# Variants of a minibinder against a bacterial DUF2059 protein

The target is a bacterial DUF2059 domain-containing protein.

Target sequence: MNLIRSIALTLLCSAPLTAQAQIYTDDLSRCLVESSTHQDKLTLVRWMFSAMALHPSVQSMASINADQRDQANQEVAGLFMQLTTERCLPQLQNAVKYEGPMAMQASFRILGQVAAQELFANPEVKQGMAGLQQHMDNERLQQVLKPLLSQ

Starting binder sequence: SMFKKALITFLVALLVTYAVLAVRSALGPLATPETLKKARNVVQEIMFEIFPEEDDKKHIKKVFKELEKEDN

All structures here are models, and computation, not experiment, decides whether a mutation strengthens, weakens or maintains binding.

## 1. Met2Ile/Leu21Ile

The Met2Ile/Leu21Ile variant is a poorer predicted binder than the start. Both positions lie in the binder's first helix. Met2 reaches target Pro101 and Met104, whereas the shorter isoleucine keeps only Met104. Ile21 meets target Gln117 and Phe120 just as leucine does. Lost reach or β-branching within a helix could be responsible, but the two mutations cannot be separated.

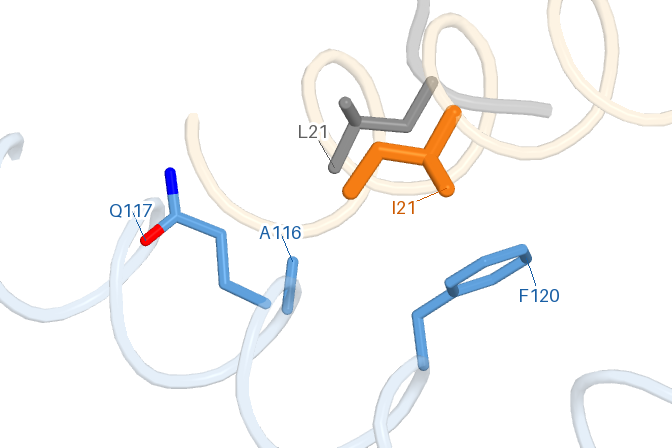
Leu21Ile beside target Ala116, Gln117 and Phe120, with the old side chain gray, the new one orange and target residues blue. Dashes in these pictures mark polar contacts in a single prediction; the text counts only contacts that most of the models share.

## 2. Phe10Ala/Ala22Leu

For Phe10Ala/Ala22Leu, also in helix 1, the predicted effect is negative. The Phe10 ring sits among target Leu44, Phe108, Leu111, Gly112 and Ala115, and alanine retains only Phe108. Leu22 adds target Leu132 to the existing Met129 contact, but this probably cannot repay the emptying of a hydrophobic pocket.

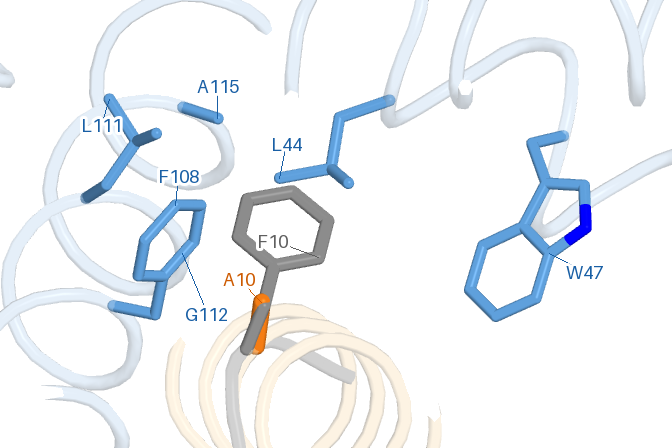
Phe10Ala among target Leu44, Trp47, Phe108, Leu111, Gly112 and Ala115.

## 3. Phe3Val/Leu27Tyr

Phe3Val/Leu27Tyr, at opposite ends of helix 1, is inferior by the score. Val3 still touches target Phe80, though without an aromatic ring. Tyr27 rests on target Met136 and Leu141, where leucine only grazes Gln133 and Met136. Meanwhile, binder Leu11 loses target Trp47 and binder Leu30 loses target Leu145, so the new packing may come at a cost elsewhere.

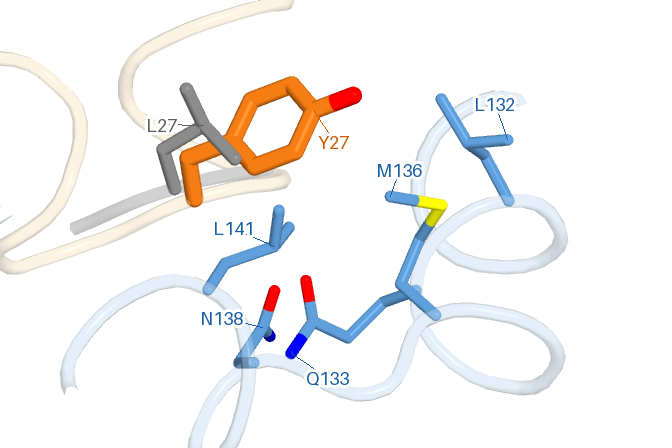
Leu27Tyr near target Leu132, Gln133, Met136, Asn138 and Leu141.

## 4. Leu7Asn

Leu7Asn is predicted to be very harmful. In the starting design, this helix 1 leucine lies against target Trp47. The variant cannot be placed reliably on the target, so its contacts are unknown. A likely cause is the cost of burying a polar amide against an aromatic surface.

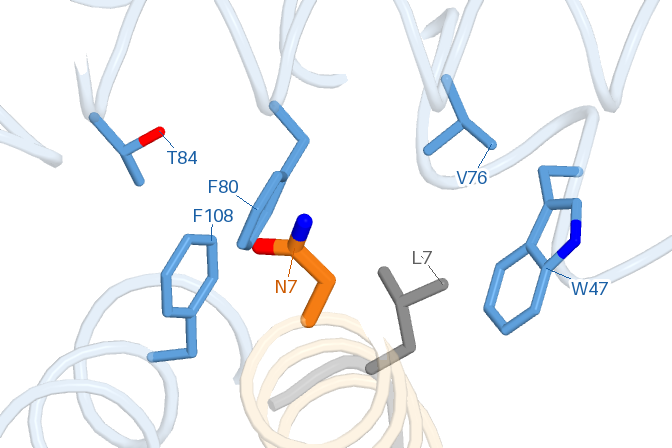
Leu7Asn laid onto the starting design's pose, with target Trp47, Val76, Phe80, Thr84 and Phe108.

## 5. Tyr18Arg

Tyr18Arg gives a much poorer predicted binder. Tyr18 extends from helix 1 to target Leu119, Phe120 and Val125, while the arginine variant yields no trustworthy binding arrangement. This nonpolar patch presumably offers nothing to compensate for a buried charge.

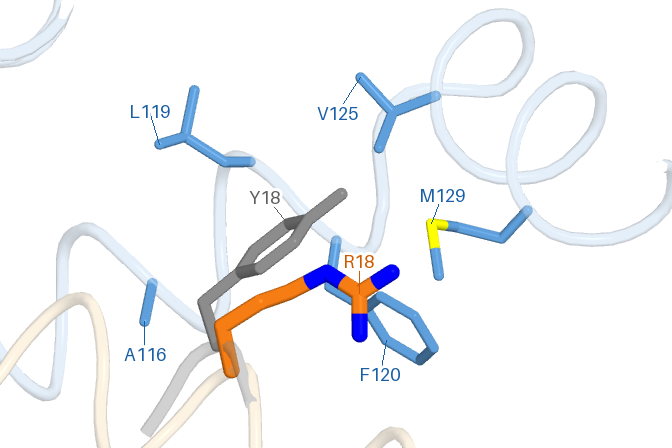
Tyr18Arg with target Ala116, Leu119, Phe120, Val125 and Met129.

## 6. Leu7Phe/Ile46Leu

Leu7Phe/Ile46Leu is far superior to the start by the score and becomes the best design so far. Position 7 trades target Trp47 for Val76, Ala77 and Phe80, a hydrophobic patch that plausibly suits a large ring. In helix 2, position 46 moves from target Met52 to Ala51. Binder Met2, Phe3 and Leu14 also gain contacts, while Leu11, Leu15 and Tyr18 lose some. This variant alone cannot divide the credit, and both mutations are carried forward.

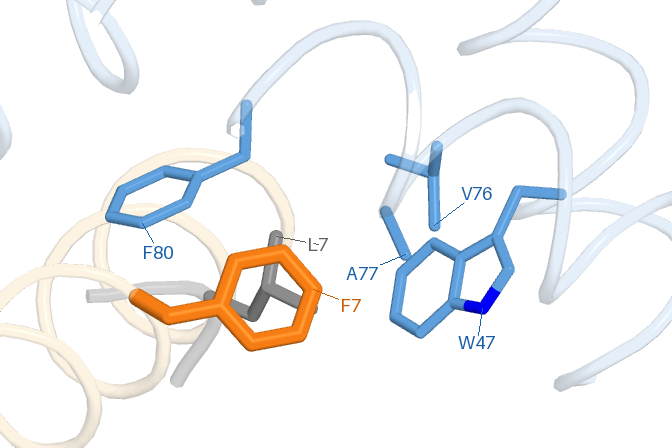
Leu7Phe with target Trp47, Val76, Ala77 and Phe80.

## 7. Phe7Tyr/Ile50Ser

Against this new baseline, Phe7Tyr/Ile50Ser has a negative predicted effect. Tyr7 keeps target Phe80 but loses Val76 and Ala77. In helix 2, Ile50 leans on target Trp47, whereas serine makes no lasting contact. Each mutation brings a hydroxyl to a nonpolar surface, and either could explain the decline.

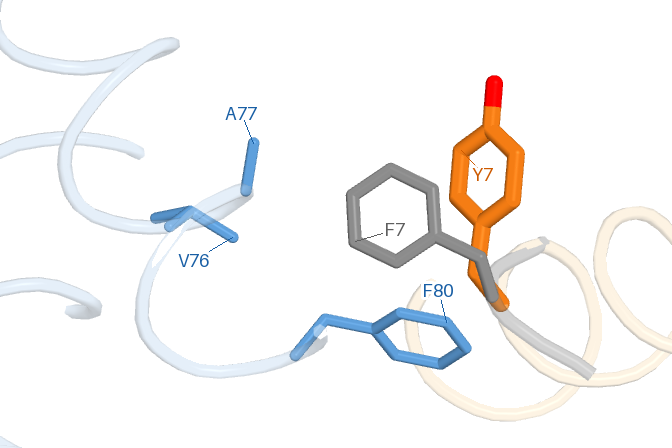
Phe7Tyr beside target Val76, Ala77 and Phe80.

## 8. Leu21Pro/Leu46Ile

Leu21Pro/Leu46Ile is a poorer predicted binder than the best design so far. Pro21 retains target Phe120 but gives up Gln117, while Ile46 touches target Met52 as well as Ala51. Proline lacks the backbone NH needed for helical hydrogen bonding, so distortion of helix 1 is a reasonable suspicion.

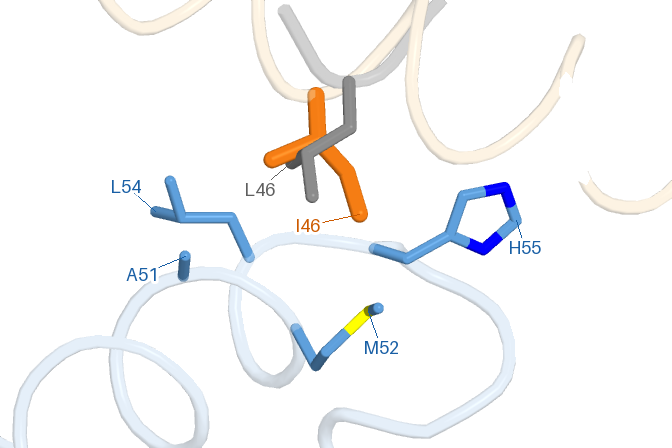
Leu46Ile with target Ala51, Met52, Leu54 and His55.

## 9. Leu46Val/His59Tyr

Leu46Val/His59Tyr is predicted to be harmless but brings no clear gain, and it is not kept. Valine preserves the contact with target Ala51. In helix 3, Tyr59 forms a hydrogen bond to target Gln105, which histidine only brushes. That bond may merely replace one to water, or the two mutations may offset each other.

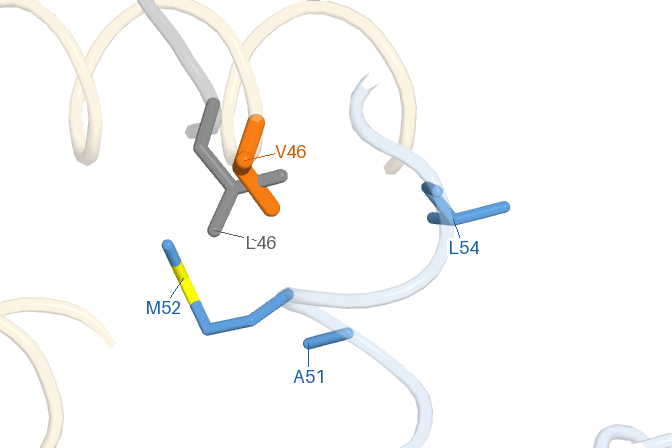
Leu46Val near target Ala51, Met52 and Leu54.

## 10. Glu49Lys

Glu49Lys, in helix 2, is predicted to be helpful and joins the best design so far. The glutamate has no persistent target partner in the preceding design, and lysine makes only glancing contact with target Leu54 and Pro56. Nearby, binder Leu46 gains target Met52, Leu54 and His55. The benefit may therefore come from better seating of helix 2 or from the charge reversal itself.

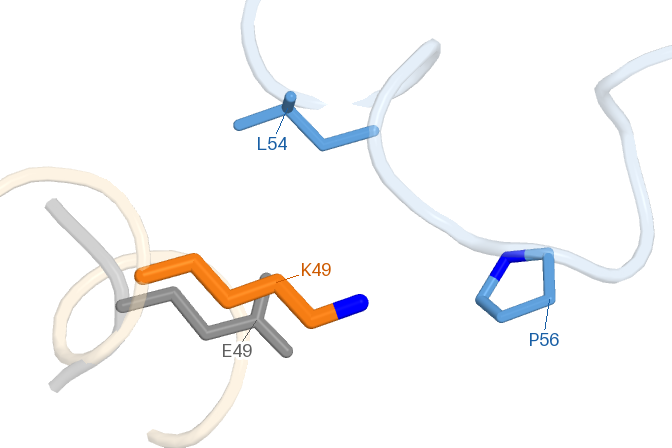
Glu49Lys beside target Leu54 and Pro56.

## 11. Leu15Phe/Ala26Ile

The predicted effect of Leu15Phe/Ala26Ile is strongly negative. Both mutations enlarge helix 1 side chains. Phe15 adds target Met52 to Trp47 and Met48. Ile26 adds target Met129 to Leu132 but loses alanine's backbone hydrogen bond to target Gln133. Binder Phe7, Leu14 and Leu46 each lose a contact too, suggesting that the extra bulk disturbs the wider fit.

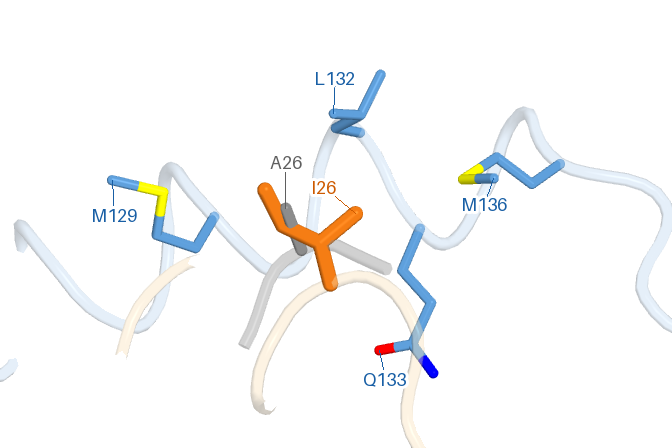
Ala26Ile among target Met129, Leu132, Gln133 and Met136.

## 12. Tyr18Phe/Ala22Pro

By the score, Tyr18Phe/Ala22Pro is far inferior. Phe18 keeps tyrosine's contacts with target Met48, Ala116, Leu119 and Phe120, and Pro22 adds target Phe120 to Met129. These local contacts do not explain the drop, although binder Phe3 loses target Phe80 farther away. Proline may strain helix 1, but the missing tyrosine hydroxyl could also matter.

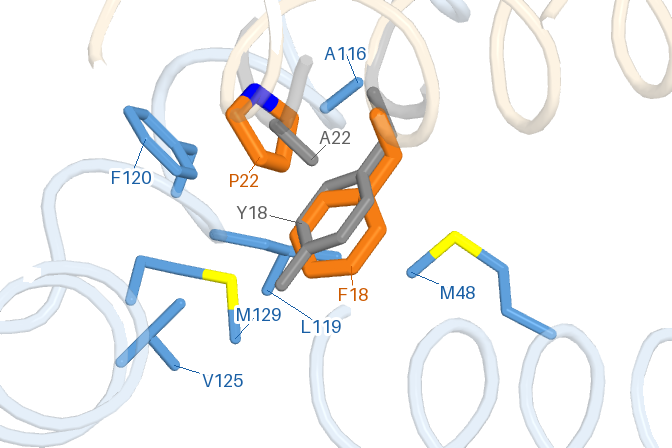
Tyr18Phe/Ala22Pro with target Met48, Ala116, Leu119, Phe120, Val125 and Met129.

## 13. Leu46Ile/Phe64Val

Leu46Ile/Phe64Val is a better predicted binder and becomes the best design so far. Position 46 returns to its starting residue, exchanging target Leu54 and His55 for Ala51 while keeping Met52. Position 64, in helix 3, has no stable target contact with either side chain, so any effect there is probably indirect. The contacts do not show which mutation helps. Since isoleucine is acceptable here, Phe7 looks the likelier source of the gain in variant 6, and Pro21 of the loss in variant 8.

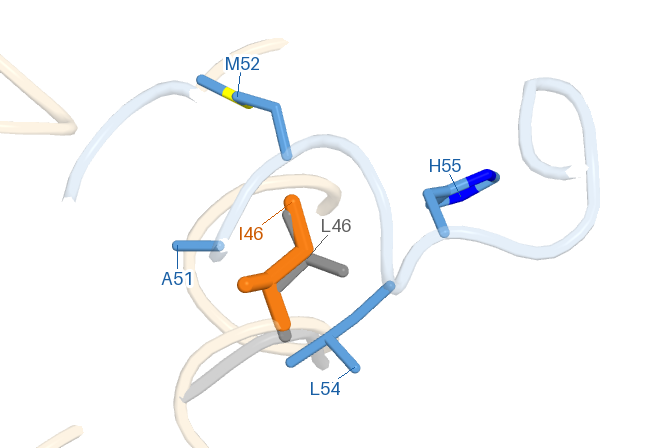
Leu46Ile beside target Ala51, Met52, Leu54 and His55.

## 14. Leu15Phe/Glu70His

Leu15Phe/Glu70His is predicted to be harmful. Phe15 extends beyond target Trp47 and Met48 to Ala51 and Met52, but binder Leu14 loses target Trp47 and binder Ala6 loses target Phe108. In helix 3, His70 gives up glutamate's hydrogen bond to target Gln113. Crowding at position 15 would fit both this result and variant 11, although Phe15 is never tested alone.

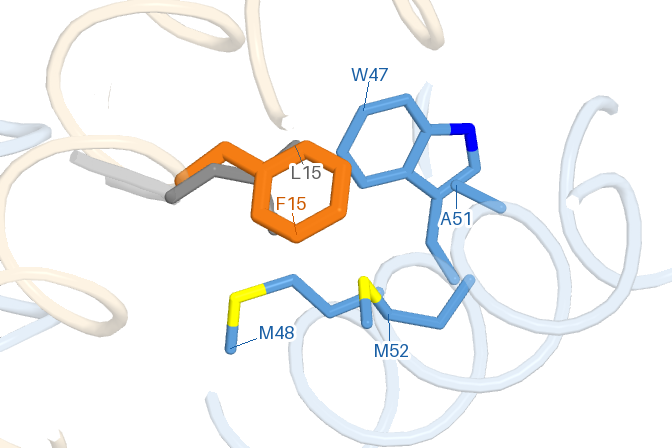
Leu15Phe with target Trp47, Met48, Ala51 and Met52.

## 15. Phe10Ile

With Phe10Ile, the design is a much poorer predicted binder. Of the ring's target partners Leu44, Phe108, Leu111 and Gly112, isoleucine keeps only Phe108. The binder shifts on the target, and its Met2 and Phe3 lose contacts. Together with variant 2, this suggests that hydrophobicity is not enough and that the pocket needs the ring's reach and shape.

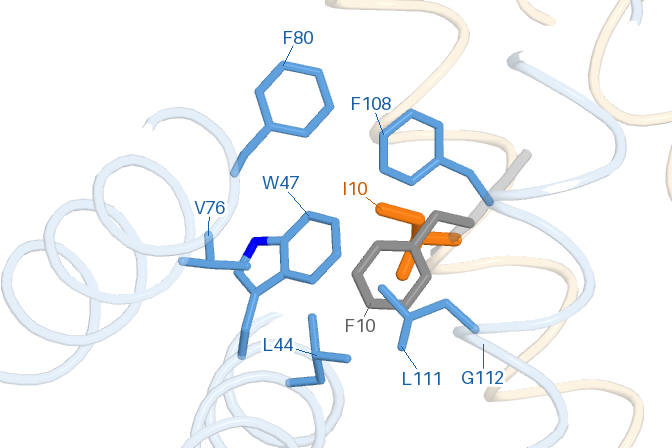
Phe10Ile among target Leu44, Trp47, Val76, Phe80, Phe108, Leu111 and Gly112.

## 16. Leu14Met

The predicted effect of Leu14Met, midway along helix 1, is about neutral, and leucine stays. Methionine maintains contact with target Leu44, Trp47, Met48, Gly112 and Ala116, missing only Ala115. A flexible nonpolar side chain of similar volume appears to fill this space about equally well.

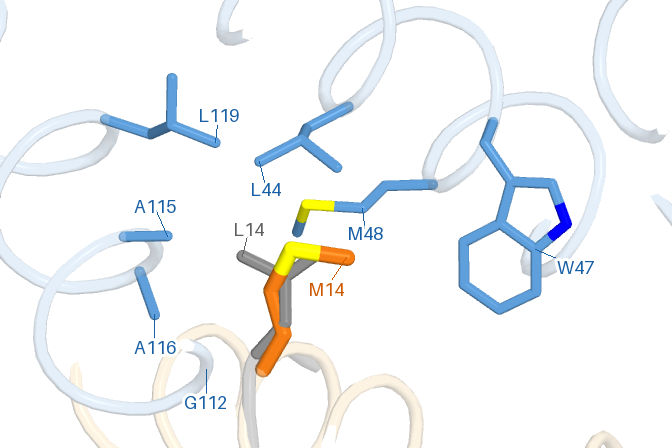
Leu14Met with target Leu44, Trp47, Met48, Gly112, Ala115, Ala116 and Leu119.

## The final design and what the target favors

The best design overall is variant 13, which differs from the start by Leu7Phe/Glu49Lys/Phe64Val. It is a far better predicted binder than the start, and its interface is modelled with confidence.

Final binder sequence: SMFKKAFITFLVALLVTYAVLAVRSALGPLATPETLKKARNVVQEIMFKIFPEEDDKKHIKKVVKELEKEDN

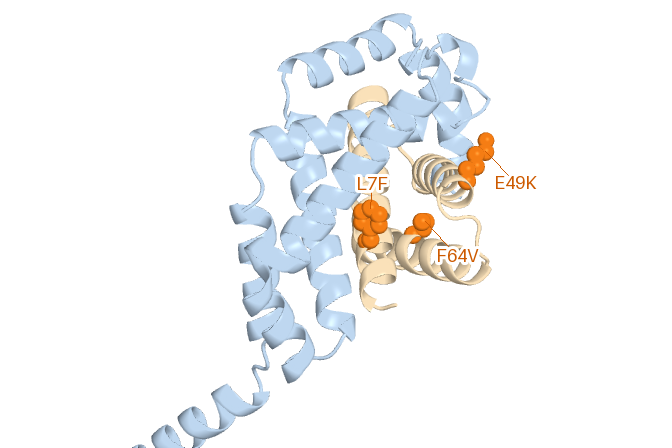
The final complex, with the target pale blue, the binder pale orange and the side chains that differ from the start as orange spheres.

The predictions favor a long, unbroken first helix with a hydrophobic face. Phenylalanine is preferred at binder position 10, against target Leu44, Phe108, Leu111 and Gly112, and probably at position 7, against target Val76, Ala77 and Phe80. Binder Tyr18 suits the patch at target Leu119 and Phe120, and position 14 accepts leucine or methionine. Binder Met2, Phe3, Leu15, Leu21 and the small Ala26 are best retained, though that evidence comes only from paired mutations.

In helix 2, the models favor an aliphatic residue at position 46 beside target Ala51 and Met52, lysine over glutamate at 49, and probably a nonpolar residue at 50 against target Trp47. Helix 3 supplies polar contacts in the final model, with binder Glu66 forming a salt bridge to target Arg109 and binder Glu70 a hydrogen bond to target Gln113.

The predictions argue against a small polar residue at binder position 7, a charge at 18 and a smaller side chain at 10. Less directly, they disfavor proline within helix 1 and added bulk at 15 and 26, where new local contacts come with losses elsewhere in the interface.